Side-chain replacements in a nanobody designed against PrgE

The target was the type III secretion system protein PrgE from Vagococcus, possibly a single domain of it: MQYTRPTGVRKSISKEFEVGNHQAMIKKVTRLPGDKKKKKDTFMIHLEGVHGESILSFLTFDTPFTNENLQYLLASIEDNGVAIPDMSFRYNRETYEFLYGKNVFINVAEGKYKGKKQNQVTGFITLKEYQQENF

The starting binder was this nanobody: EVQLVESGGGLVQAGGSLRLSCAASGFTLPIIYMDWYRQAPGKQRVVVASIDWDDSTKYSNSVKGRFTISRDNAKNTVYLQMNSLKPEDTAVYYCAAASPDENILGLKYYWGQGTQVTVSS

Predicted starting complex, target first:
Amino acid sequence: MQYTRPTGVRKSISKEFEVGNHQAMIKKVTRLPGDKKKKKDTFMIHLEGVHGESILSFLTFDTPFTNENLQYLLASIEDNGVAIPDMSFRYNRETYEFLYGKNVFINVAEGKYKGKKQNQVTGFITLKEYQQENF
Amino acid sequence: EVQLVESGGGLVQAGGSLRLSCAASGFTLPIIYMDWYRQAPGKQRVVVASIDWDDSTKYSNSVKGRFTISRDNAKNTVYLQMNSLKPEDTAVYYCAAASPDENILGLKYYWGQGTQVTVSS
Repeated sequence: MQYTRPTGVRKSISKEFEVGNHQAMIKKVTRLPGDKKKKKDTFMIHLEGVHGESILSFLTFDTPFTNENLQYLLASIEDNGVAIPDMSFRYNRETYEFLYGKNVFINVAEGKYKGKKQNQVTGFITLKEYQQENF
Repeated sequence: EVQLVESGGGLVQAGGSLRLSCAASGFTLPIIYMDWYRQAPGKQRVVVASIDWDDSTKYSNSVKGRFTISRDNAKNTVYLQMNSLKPEDTAVYYCAAASPDENILGLKYYWGQGTQVTVSS
């Protein structure tokens, strides 16, 4: 083969996660601040799969589900070999800086909202749950 | 209560322009995506333009270079500027928005009622 340098920049195409359990990495955490009235603070969590998949997930604060969602997110990180620091996990800089770059296990399912066929994250999961084929 | 209200549709001659508006209200969480869809008679509803939270835009091939999606955050409104209109652009145009769901880790989608665009020959 004679070498000829490629020209141009190759286009990257995002791959979709299939339904099921996956390993993923927290590629980026985007802060979406609420307002003073009704909107709640949210982390938009950018997840990347081992095959270059991408998906967004959302951790909303101050809901009846926040503590459970945080506990499973942290357990998933811990099961990926990271000690969980003794700190207050909330909508703050220390929390999103901790989350950045961490490996997790996730469950992905078909979206249930009419008019948009899109897979979505339904949970951060423990290693035990990840090892179950149909969590 | 979440509402999306489209306006600006109507009858226009081929080659003309229209500007659609979609006013969003009642959202309790950030809007991640806003899309324009269209549904021509007898056809499936398809996306034509999208704008995300950081103002990145995407267009279908059929409208690239002719349509422009934009946003006015002060008015909580998204626009679709439609230039060089063709009879094939005749459809009901729908606004859609995606926002996080407080109860799950994913997105919830909302739809407007649509606005008719008719492009005559």

The site centred on target strands bearing M44, F58 and T60, bordered by helical F65 and N69 and by lysine-rich loops around K40 and K116. The binder's CDR1 lay against target L32, K40, M44, F58 and T60, and W53 of its CDR2 also met target M44. CDR3 gathered around target F58, pairing with its backbone through binder L105, and extended toward target Y113 and K116.

All structures and binding effects here were computed, and none of these nanobodies was made or assayed. Numbering is sequential along each chain and follows no antibody scheme. Every replacement was in the binder, and each mutant was built from and compared with the reference, the best design up to that point.

1. L29F+P100L+D101G was predicted to diminish binding sharply. In the starting design, binder L29 rested against target K40 and T60, binder P100 against target F58, and binder D101 only grazed target T60. The mutant could not be placed reliably, so there were no new contacts to inspect. Losing a proline while gaining a glycine next door may have loosened CDR3.

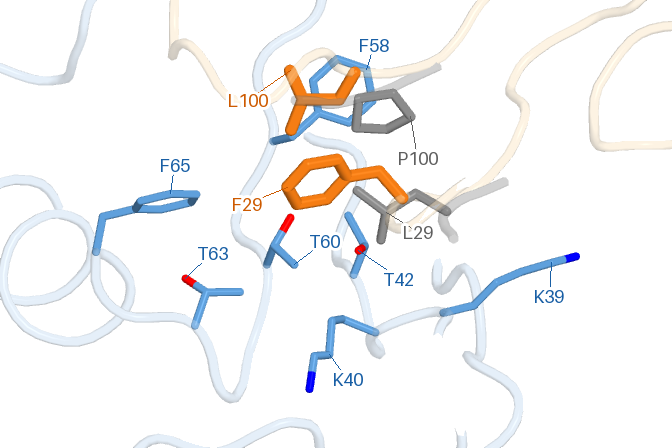
L29F and P100L near target K40, F58 and T60, with old side chains in gray, new ones in orange and target residues in blue. Dashes in these pictures mark polar contacts in a single prediction; the text follows the consensus of the predictions, so the two can differ.

2. L29F+L105I came out far behind in the prediction. Binder L105 had hydrogen-bonded through its backbone to target S57 and F58, with its side chain among target N69, V121, G123 and F124. Isoleucine keeps that hydrophobic bulk but branches closer to the backbone. No dependable pose emerged, and the contacts did not explain the loss.

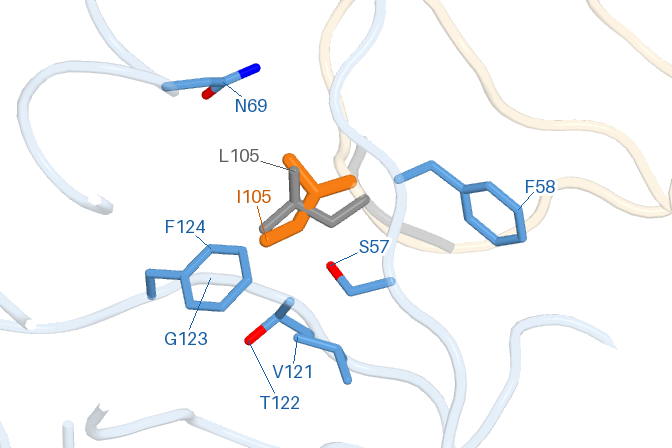
L105I among target S57, F58, N69 and V121 to F124.

3. L29F+I104G outperformed the starting design in silico and became the reference. The larger F29 kept target K40 and T60 and also reached T63. Binder I104 had made only glancing contacts, so its side chain probably contributed little. Glycine there may have let the loop settle, since the backbone of binder N103 gained a hydrogen bond to target N69, although CDR3 gave up some packing with target T63, F65 and V121. L29F had also appeared in both earlier mutants, which pointed toward I104G without isolating it.

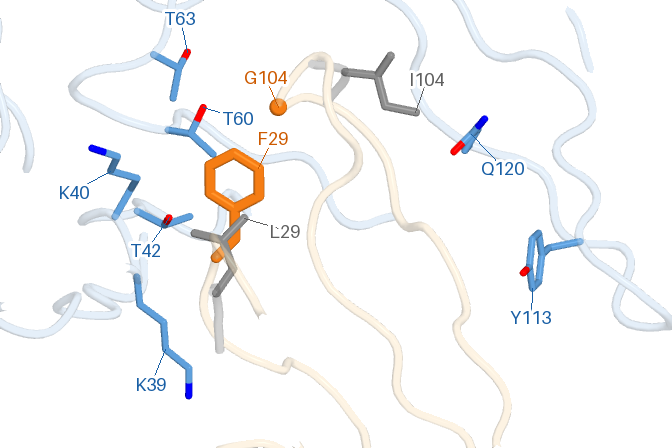
L29F and I104G with target K40, T60, T63 and Q120.

4. T28V+F29Y+L105I was expected to be a stronger binder, and all three replacements were carried forward. Binder V28 preserved the main-chain hydrogen bond with target K40, while binder Y29 kept a ring against target K40 and T60 but lost T63. Binder I105 retained the bonds to target S57 and F58 and the contact with N69, exchanging target F124 for V121 and T122. Isoleucine was evidently acceptable in this background, though the gain could not be assigned to any one change.

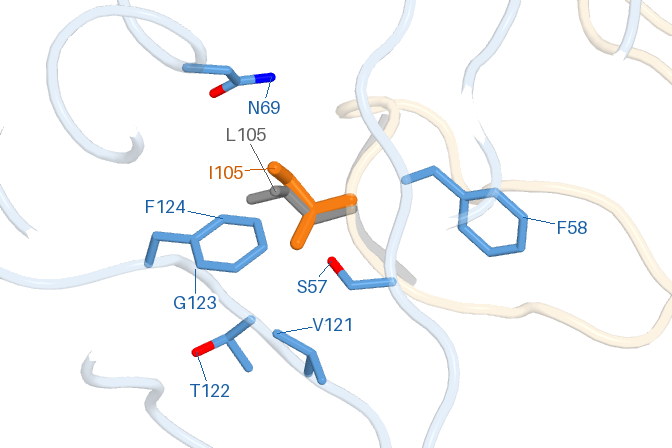
L105I beside target F58, N69, V121 and T122.

5. I32M+W53V underperformed badly in silico. Binder I32 had touched target M44 and F58, and binder W53 had covered target T30, L32 and M44. The mutant found no convincing placement. Valine cannot span the surface that an indole does, so this largely hydrophobic patch may have been left poorly covered.

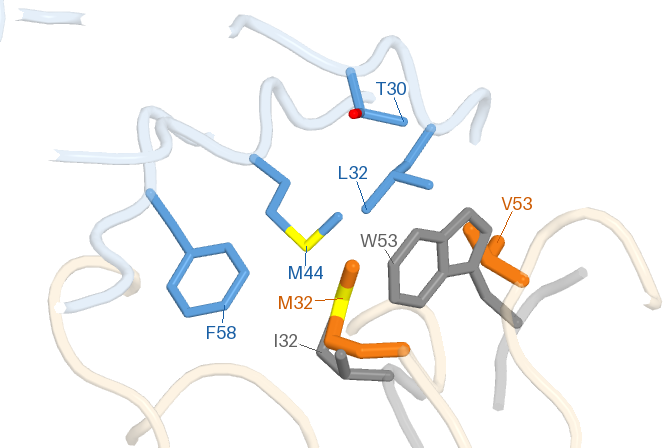
I32M and W53V facing target T30, L32, M44 and F58.

6. For P100M+I105N, the prediction was much weaker binding, with no trustworthy pose. Binder P100 and I105 had both engaged target F58. One replacement removed a backbone constraint and the other put a polar amide where an aliphatic group had met target V121, and either could have disturbed the centre of the interface.

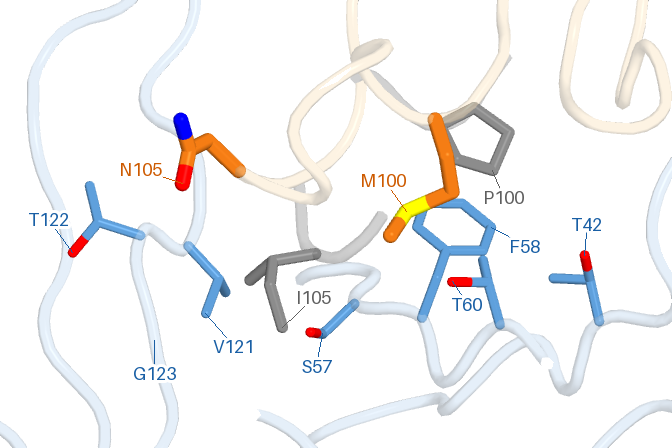
I105N and P100M, overlaid on the earlier design's pose, with target S57, F58, T60 and V121.

7. G104T+I105G was predicted to diminish binding greatly. Binder G105 still paired with the backbone of target F58 but lost the bond to target S57 and the packing against N69, V121 and T122. Binder T104 merely brushed target V121 to G123, and binder I32 lost target M44. New CDR3 contacts with target T63 and F65 did not compensate, suggesting that the backbone pairing needed a well-seated side chain to support it.

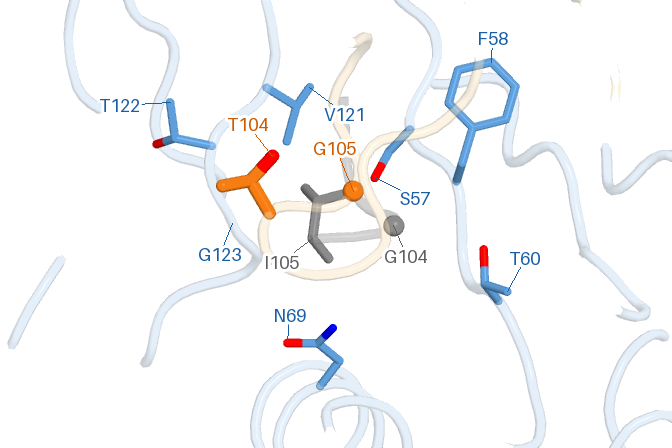
I105G and G104T near target S57, F58, N69 and T122.

8. P30L+G106P+Y109Q fell far behind the reference in the prediction. Binder P30 had sat against target L32 and T42, and binder Y109 had lain along target K116 and Q118, hydrogen-bonding to the lysine. Binder G106 made little contact, but proline there would restrict the backbone immediately after the F58 pairing. Without a reliable model of the complex, these possible causes could not be separated.

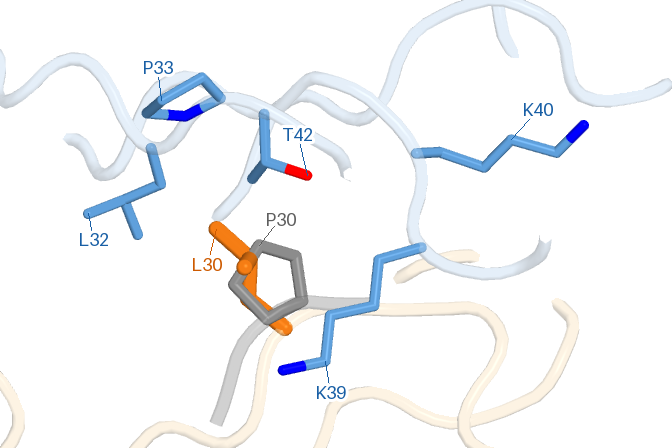
P30L next to target L32, P33, K40 and T42.

9. V28T+N103P+Y109E was expected to be a much weaker binder. Binder T28 and P103 kept the backbone bonds to target K40 and N69 respectively, and the proline added contact with target F65. Binder E109, however, left target K116 and Q118 for Y113, forming no salt bridge despite the nearby lysines. Binder Y29 also lost target K40. A plausible reading was that the target's K116 loop suited a broad aromatic side chain better than a complementary charge.

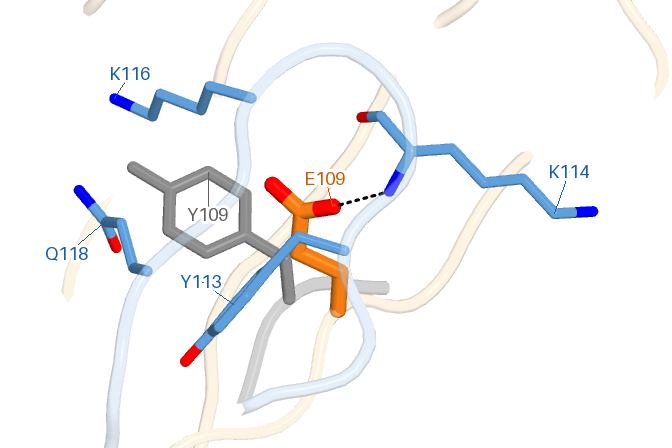
Y109E with target Y113, K114, K116 and Q118.

10. D101Q+G104A+K108I underperformed by a wide margin in silico and gave no credible pose. Of the original binder residues, only K108 had made a substantial contact, against target Y113. Lysine can lay its long, charged side chain along an aromatic ring in a way isoleucine cannot, but altered loop geometry at binder positions 101 and 104 was just as possible a cause.

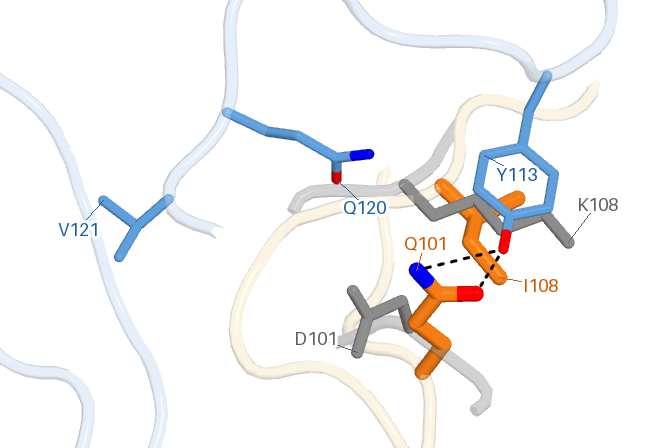
K108I and D101Q near target Y113, Q120 and V121.

11. V28D+Y29T+N103T came out behind in the prediction, though less severely than the earlier losses. Binder D28 added a salt bridge to target K40, binder T103 kept the bond to target N69, and binder G104 gained backbone hydrogen bonding to target T60. Against that, the small T29 scarcely reached target K40 and T60, and binder W53, Y109 and W111 lost packing with target L32, Q118 and K114 respectively. The added polar interactions apparently did not repay the lost aromatic contacts.

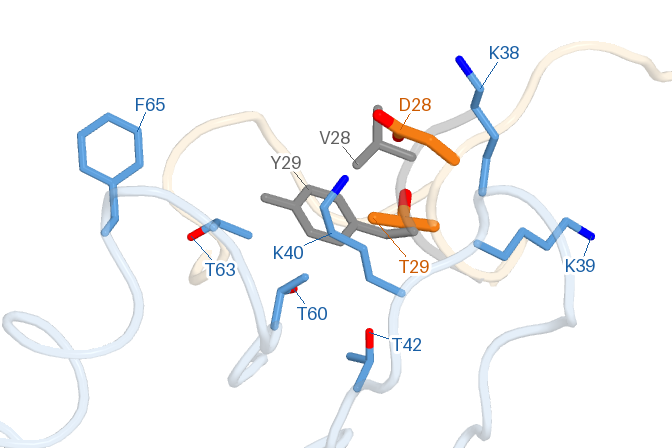
Y29T and V28D beside target K39, K40 and T60.

12. With Y29D+G104A, predicted binding diminished steeply. Binder D29 gave up the tyrosine's contacts with target K40 and T60 and only skimmed target K39. The nanobody shifted, breaking the backbone bond between binder V28 and target K40 and separating binder P30 and W53 from target T42 and L32 respectively. A short carboxylate seemed a poor substitute for the ring even among lysines, although A104 may have contributed.

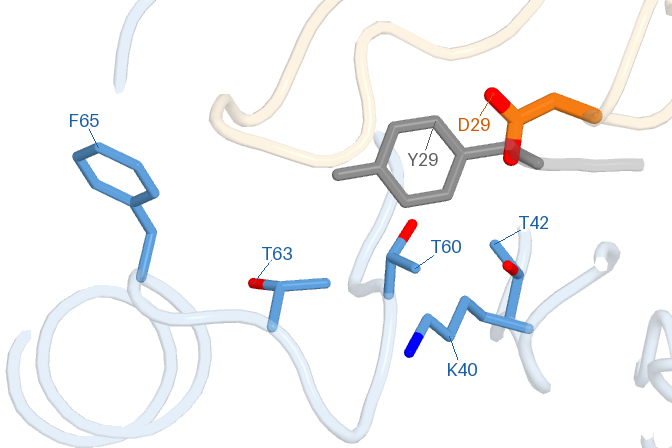
Y29D with target K40, T42, T60 and T63.

13. I32L+E102D+K108V was expected to bind far more weakly, and its position on the target was uncertain. Binder I32 had bridged target M44 and F58, binder K108 had leaned on target Y113, and binder E102 had hardly touched target F65. Two of the changes were chemically conservative, but different branching at 32 or shorter reach at 108 could have spoiled the fit.

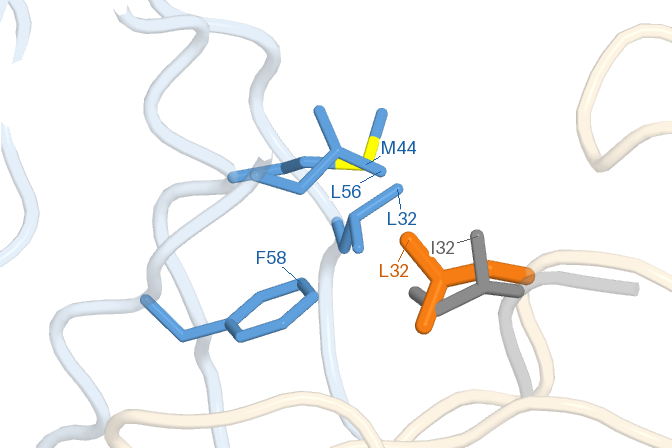
I32L among target L32, M44, L56 and F58.

14. Y33I+I105N underperformed heavily in silico. Binder N105 touched target T122 and hydrogen-bonded to its backbone, but the bonds to target S57 and F58 were gone, as was packing with N69 and V121. The amide may have drawn the loop toward a different partner. Binder position 33 had no consistent target contact before or after, though an indirect effect remained possible, and binder Y29, W53 and Y109 each lost some packing.

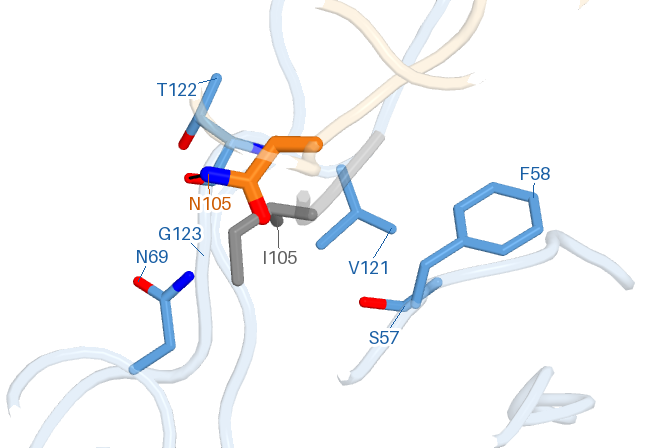
I105N near target S57, F58, V121 and T122.

15. V28T+N103K was predicted to boost binding and became the reference. Restoring binder T28 left the backbone bond to target K40 intact. Binder K103 kept its backbone bond to target N69 and added contact with target F65, plausibly because lysine's methylene chain suits an aromatic surface. Binder I105 also gained target G123. The visible changes favored N103K as the cause, but it was not tried alone.

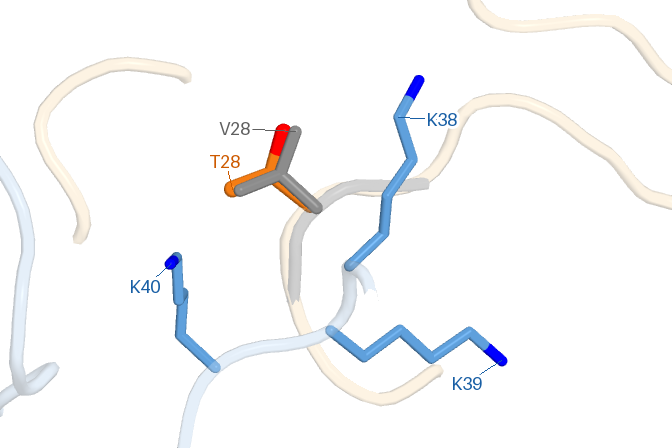
V28T beside target K38, K39 and K40.

16. T28R+Y29D+G104A came out a long way behind in the prediction. Binder R28 lost the backbone bond to target K40 and only brushed the target's K38 to K40 stretch, where like charges may have repelled it. Binder D29 retained just a faint contact with target T60, whereas the tyrosine in this reference had met K40, T60 and T63. Binder A104, like the glycine, made little contact, so the evident damage lay in CDR1.

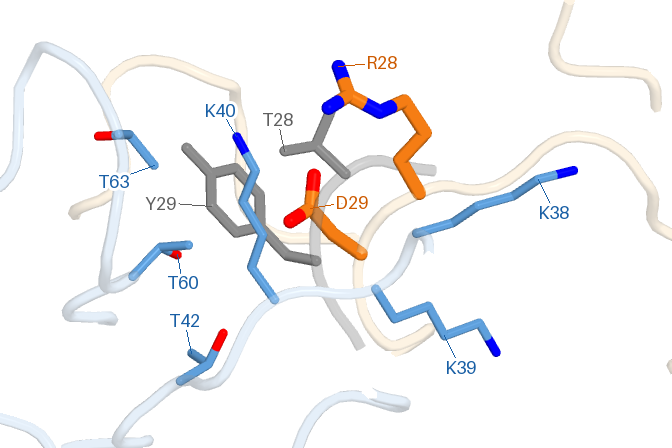
Y29D and T28R with target K38, K39, K40 and T60.

17. I32V+P100K+K103E was expected to be a far weaker binder. It shortened the side chain facing target M44 and F58, put a charge where proline had met target F58, and reversed the charge beside target F65. Each change could have impaired contact with a hydrophobic surface, but no reliable pose was available to tell them apart.

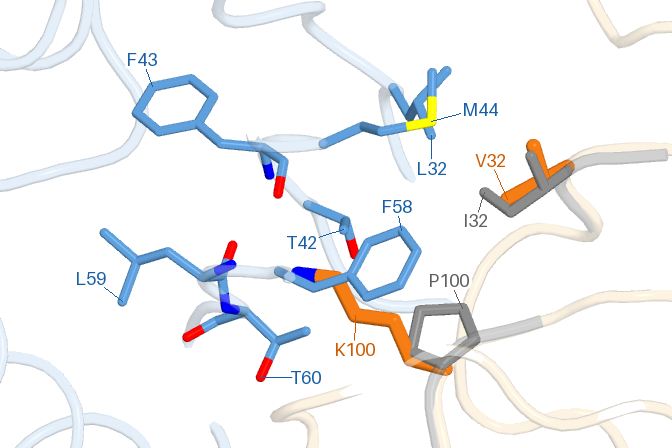
I32V and P100K, superimposed on the earlier design's pose, with target M44, F58 and T60.

18. I32F+K103M was predicted to diminish binding markedly. Binder M103 reproduced the lysine's contacts with target F65 and N69. Binder F32 kept target M44 but traded F58 for L56, and binder Y29 lost target K40. This suggested that the ring fitted poorly in the isoleucine's place, although losing the charge at binder position 103 may also have mattered.

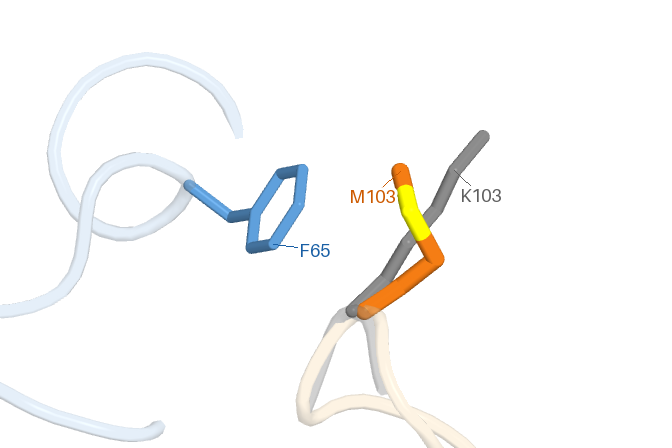
K103M next to target F65.

The best design was mutant 15, which differed from the start by L29Y+N103K+I104G+L105I and came out far ahead of it in the prediction, with a confidently modelled interface: EVQLVESGGGLVQAGGSLRLSCAASGFTYPIIYMDWYRQAPGKQRVVVASIDWDDSTKYSNSVKGRFTISRDNAKNTVYLQMNSLKPEDTAVYYCAAASPDEKGIGLKYYWGQGTQVTVSS

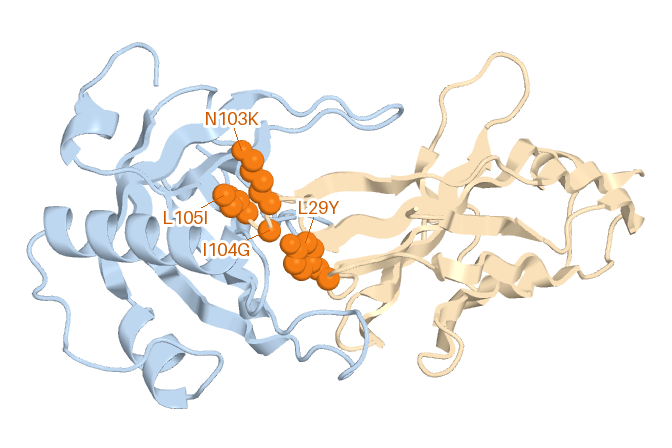
The whole final complex, with the target in pale blue, the binder in pale orange and the side chains that differ from the start as orange spheres.

Overall, the predictions favored a binder built around target F58, with binder I32, P100 and L107 against it and position 105 paired with its backbone. Position 105 did best with a branched aliphatic side chain, preceded by glycine at 104 and a lysine at 103 that reached target F65. In CDR1 they favored an aromatic residue at 29 against target K40 and T60, with threonine or valine at 28 preserving the backbone bond to K40. Binder P30 and W53 covered the patch around target L32, while binder K108, Y109 and W111 held the target's Y113 to Q118 stretch.

Because replacements always came in groups, the cautions remained inferences. In the binder, the predictions disfavored glycine or asparagine at 105, small polar residues at 29, arginine at 28, and every tested departure from I32, W53, P100, G104, K108 or Y109. Mutants that placed acidic residues near the target's lysines all fell behind, even when a salt bridge formed, so close packing and intact backbone hydrogen bonds appeared to matter more than matching charge.